Q: The target is an iron complex transport system substrate-binding protein from Sphingobacterium, and the binder is a nanobody.

Target sequence: MQELPFFSALLNELEERDPERAALLEEEANILIHKLKFVPTEQRPSVLVLSQKEHFRPLVNEQTTDSTVIAGAIPALDKYENPAILIIVQDDPALYGELPSLLQDDVLSRTDAVMNNQIYIVQKSDFGRLPTEFLRDVEICAEIVQPKYFIYGRQGTDWVRFDMA

Starting nanobody: QVQLVESGGGLVQAGGSLRLSCAASGSTFIFLILGWYRQAPGKQRELVAAILLDGFIDYGDFVKGRFTISRGNAKNTVYLQMNSLSVEDTAVYYCAALEDTPENTVPFYWGQGTQVTVSS

Where do they meet?

A: All structures and outcomes here are computed rather than measured, and real binding may differ. The site spans a helical stretch of the target, Pro93 to Gln104, and its C-terminal region, including the strand from Val160 to Met164. The nanobody's CDR3 pairs with that strand through backbone hydrogen bonds. Numbering is sequential along each chain, not an antibody scheme.

Q: The first step is D58F, in CDR2, where Asp58 grazes target Ala94. How does predicted affinity change?

A: It holds about steady, so the starting design remains the current lead. Phe58 rests against target Ala94 and Gly97, but the added contact brings no clear gain.

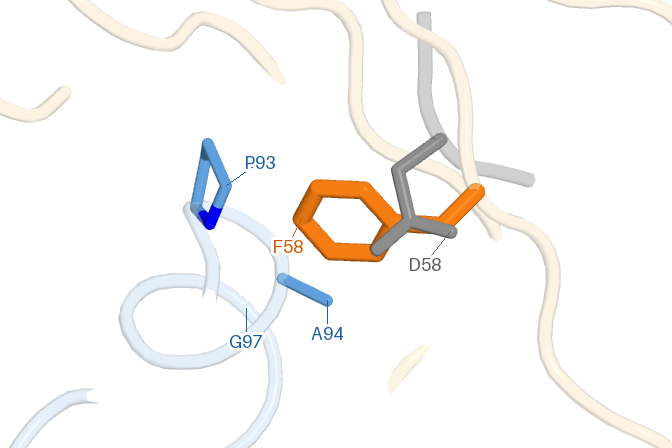
D58F near target Pro93, Ala94 and Gly97, with the old side chain gray, the new one orange and target residues blue. The close-ups each come from a single predicted structure, whose polar contacts are dashed; the discussion ignores those that don't recur across predictions.

Q: Asn104, in CDR3, hydrogen-bonds to target Gln155 and lies against it and Gly156. Is N104G expected to increase affinity?

A: No, a decrease is expected. The variant's placement is uncertain, but glycine cannot make the side-chain hydrogen bond and may loosen the loop.

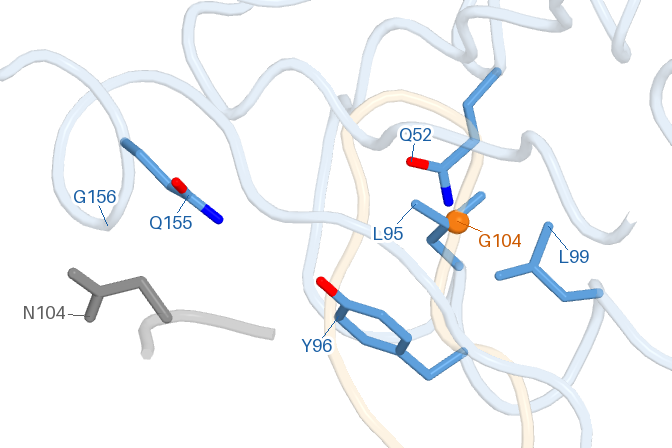
N104G overlaid on the current lead's pose, with target residues including Gln155 and Gly156.

Q: Phe108, in CDR3, presses on target Pro100 and Phe162, while its backbone pairs with Asp163 and Ala165. What is the verdict on F108Q?

A: Unfavourable; predicted binding goes down. No reliable structure emerges, though polar glutamine probably suits that hydrophobic patch poorly.

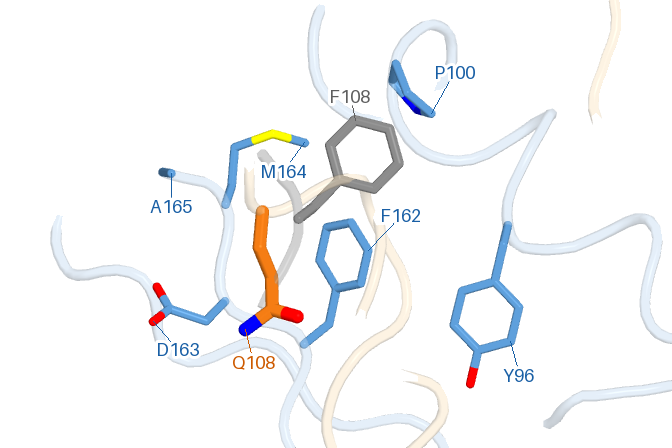
F108Q overlaid on the current lead's pose, near target Pro100 and Phe162.

Q: D58I/N104T changes both the light touch on target Ala94 and the residue bonded to target Gln155. How does it compare with the current lead?

A: It is predicted to bind more weakly. Its contacts are unresolved; losing the asparagine may contribute, but the two effects cannot be separated.

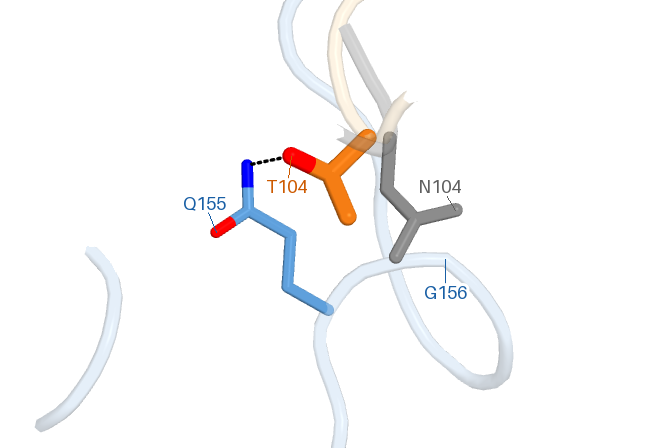
N104T beside target Gln155 and Gly156.

Q: Glu103, in CDR3, only brushes target Gln155. Any binding penalty from E103S?

A: None is predicted, and no bonus either, so Glu103 stays. The new pose is uncertain, but the glutamate seems to contribute little.

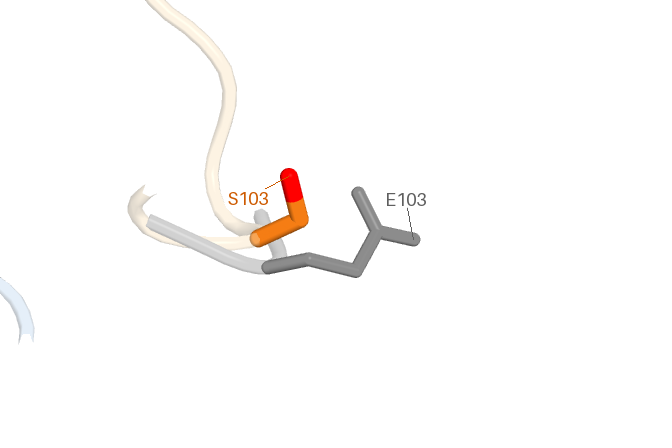
E103S, with no target residue close enough to be drawn.

Q: F108R replaces the ring lying on target Pro100 and Phe162. How does it fare?

A: Worse, by prediction. The geometry is unsettled, but arginine would bring a charge onto a nonpolar surface.

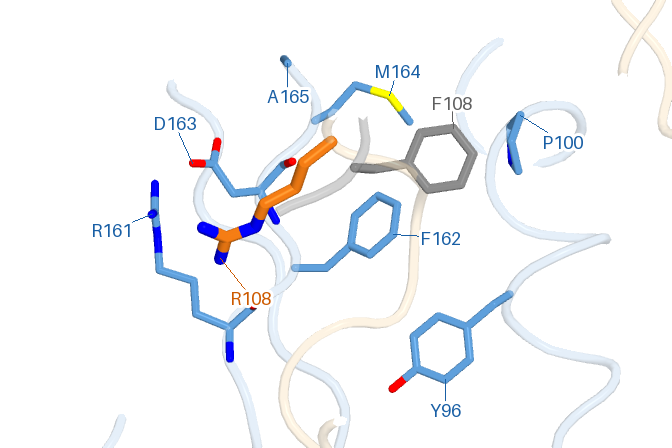
F108R overlaid on the current lead's pose, near target Pro100, Phe162 and Asp163.

Q: N104Q lengthens the amide side chain that bonds to the backbone of target Gln155. What happens to predicted affinity?

A: It falls. Without a dependable pose, one inference is that the amide needs asparagine's exact reach.

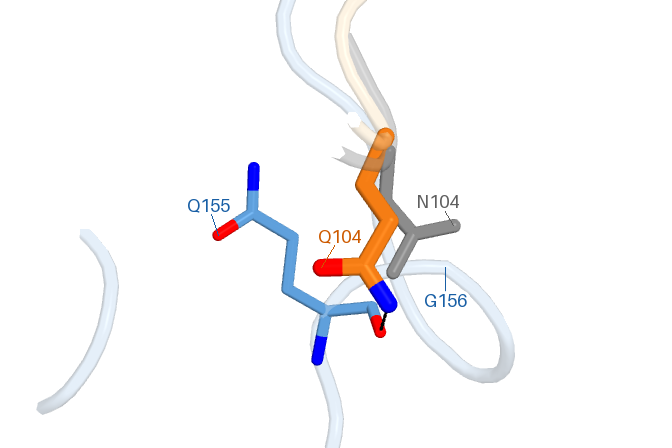
N104Q beside target Gln155 and Gly156.

Q: N104S/F108S puts serines at the contacts with target Gln155 and with target Pro100 and Phe162. Is affinity expected to increase?

A: No, it is expected to drop. The arrangement is unclear, and either swap could be responsible, since serine has neither the amide nor the ring.

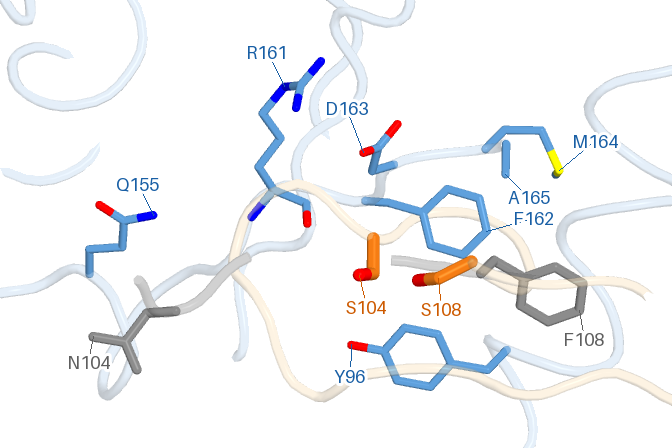
N104S/F108S overlaid on the current lead's pose, near target Gln155, Arg161 and Phe162.

Q: And the verdict on F108V, at the same contact with target Pro100 and Phe162?

A: Unfavourable; modelled binding goes down. Valine's contacts are uncertain, but the result suggests that hydrophobicity without the ring's size is insufficient.

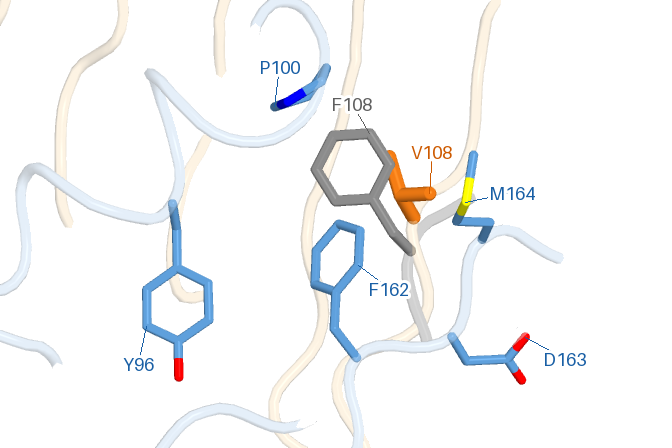
F108V near target Tyr96, Pro100 and Phe162.

Q: D58N removes the charge from the residue skimming target Ala94. How does this variant bind?

A: More weakly than the current lead, in the prediction. There is no trustworthy pose to explain why.

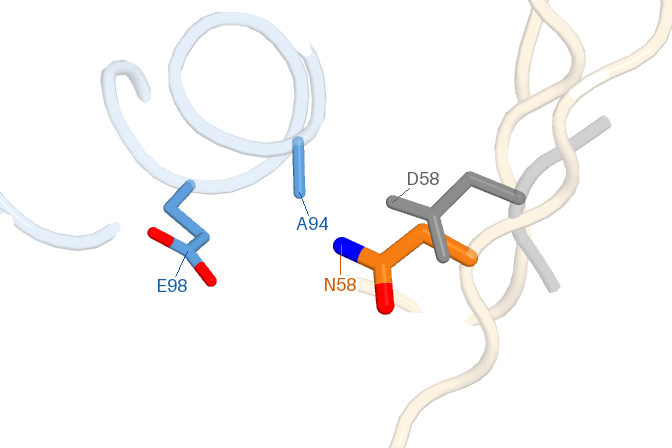
D58N near target Ala94 and Glu98.

Q: D58L puts leucine at that same marginal contact with target Ala94. Any binding penalty?

A: None; a bonus is predicted, and this becomes the current lead. Leu58 now sits against target Ala94. A medium-sized nonpolar side chain plausibly suits alanine's methyl group better than a polar group or a bulky ring does.

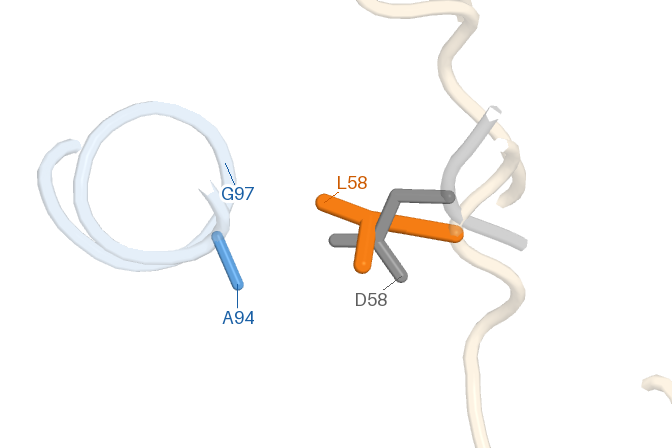
D58L near target Ala94 and Gly97.

Q: With Leu58 carried forward, the next step is Y109K, in CDR3, where Tyr109 leans on target Ala165. How does it fare?

A: It is predicted to fare far worse. The binder cannot be placed with confidence, and one small contact hardly explains so large a loss. The ring may also support the loop.

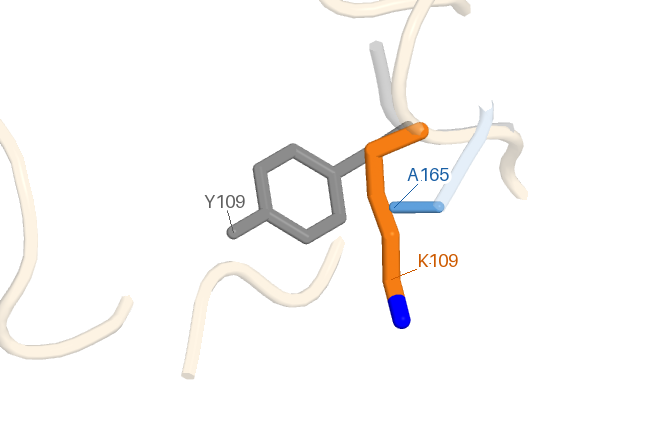
Y109K overlaid on the current lead's pose, beside target Ala165.

Q: Ile33, in CDR1, touches target Tyr96, and Phe108 now meets target Met164 as well as Pro100 and Phe162. How does I33Y/F108T change predicted affinity?

A: It falls sharply. The new contacts are unknown. The loss fits the other Phe108 swaps, though Tyr33 may add to it.

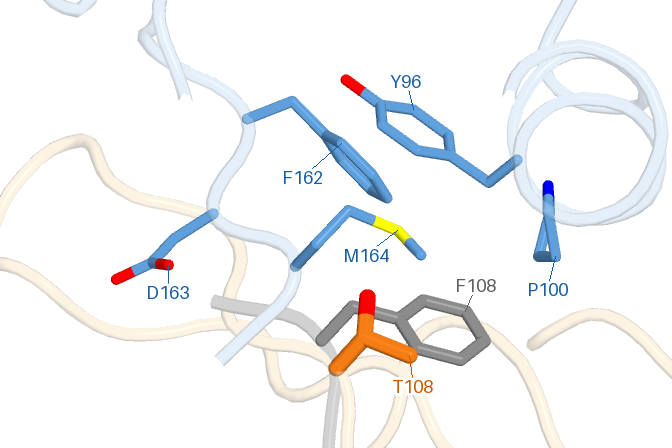
F108T near target Pro100, Phe162 and Met164.

Q: I33S/L58Y alters the residues resting on target Tyr96 and Ala94. Is an increase in affinity expected?

A: No, a large decrease is expected. No clear pose results. Ser33 may give up hydrophobic contact and Tyr58 may fit poorly, but neither is tested alone.

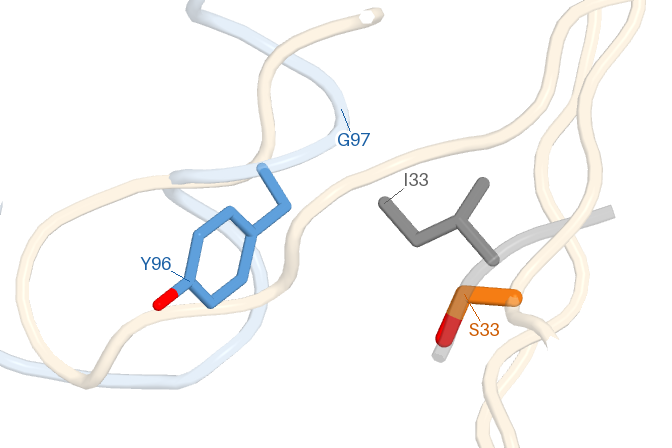
I33S overlaid on the current lead's pose, near target Tyr96 and Gly97.

Q: Pro107, in CDR3, lies against target Asp163. What verdict does P107W get?

A: Unfavourable; computed binding goes down. Trp107 reaches target Asp163, Met164 and Ala165, and binder Val106 gains contact with target Tyr96, so the contacts do not explain the loss. The bulky ring might strain the loop.

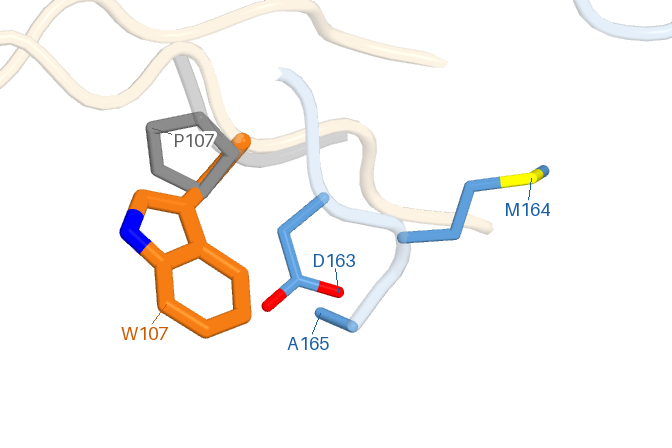
P107W beside target Asp163, Met164 and Ala165.

Q: I33L moves the branch point of the side chain touching target Tyr96. How does it compare with the current lead?

A: It is predicted to bind far more tightly and becomes the current lead. Leu33 touches the same Tyr96, so no new partner accounts for the gain. Branching farther from the backbone may let it fit the ring better.

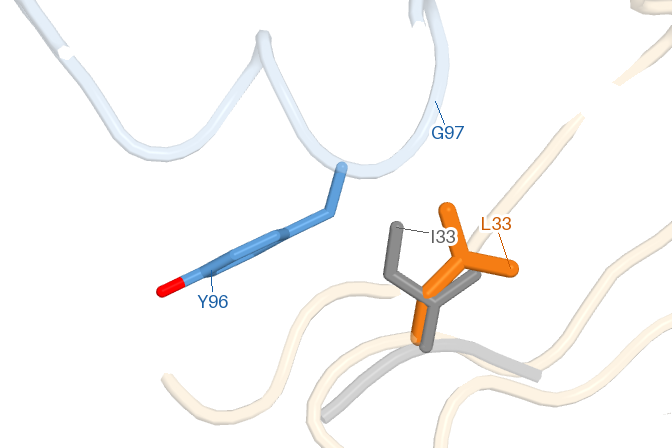
I33L near target Tyr96 and Gly97.

Q: On top of I33L/D58L comes F56G/P107I. Phe56, in CDR2, has no consistent target contact, and Pro107 now only grazes target Asp163. How does the pair fare?

A: Better, by prediction, and both swaps are kept. Ile107 settles against target Ala165, while Gly56 also lacks a lasting contact. The new packing may help, but neither swap can be credited alone.

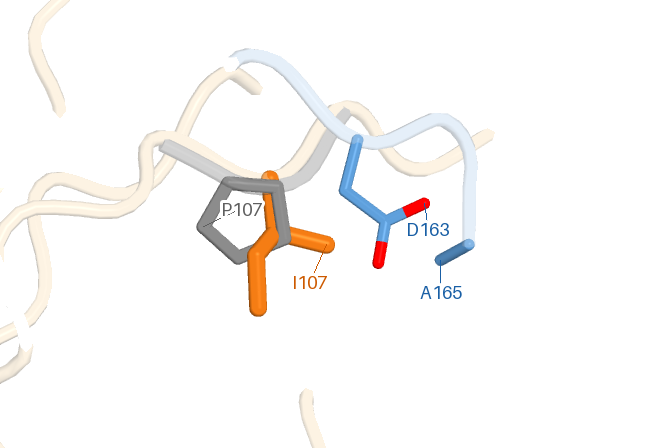
P107I beside target Asp163 and Ala165.

Q: Which design ranks highest overall?

A: I33L/F56G/D58L/P107I, which is predicted to bind far better than the start and has a confidently modelled interface.

Its sequence: QVQLVESGGGLVQAGGSLRLSCAASGSTFIFLLLGWYRQAPGKQRELVAAILLDGGILYGDFVKGRFTISRGNAKNTVYLQMNSLSVEDTAVYYCAALEDTPENTVIFYWGQGTQVTVSS

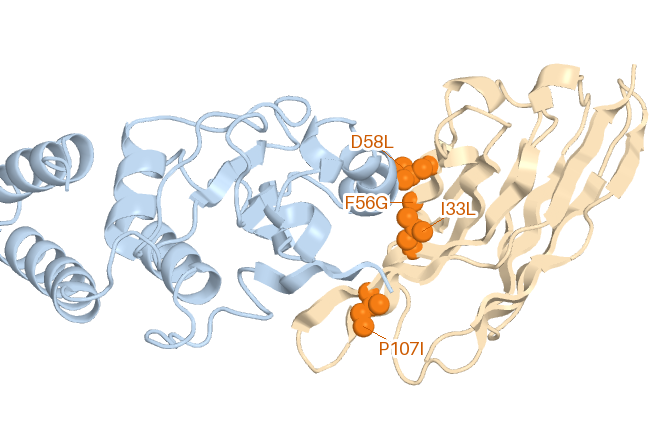
The whole complex, with the target pale blue, the binder pale orange and the side chains that differ from the start as orange spheres.

Q: What does this target want from a binder?

A: The predictions favour a CDR3 paired with the target's C-terminal strand through the backbones of binder Asn104, Val106 and Phe108. They favour a short amide at 104, next to target Gln155, and an aromatic ring at 108, over target Pro100, Phe162 and Met164. Binder Tyr109 and Ile107 cover target Ala165, though isoleucine is supported only together with Gly56.

Along the helical stretch, they favour leucine at binder positions 33 and 58, against target Tyr96 and Ala94 respectively. Framework Tyr37 and Trp110 contact target Pro100, and framework Gln44 and Arg45 hydrogen-bond to target Gln104, though no swap tests them.

They argue against replacing binder Asn104 or Phe108, and against lysine at 109, tryptophan at 107 or asparagine at 58. Side-chain shape appears to matter more than touching additional target residues.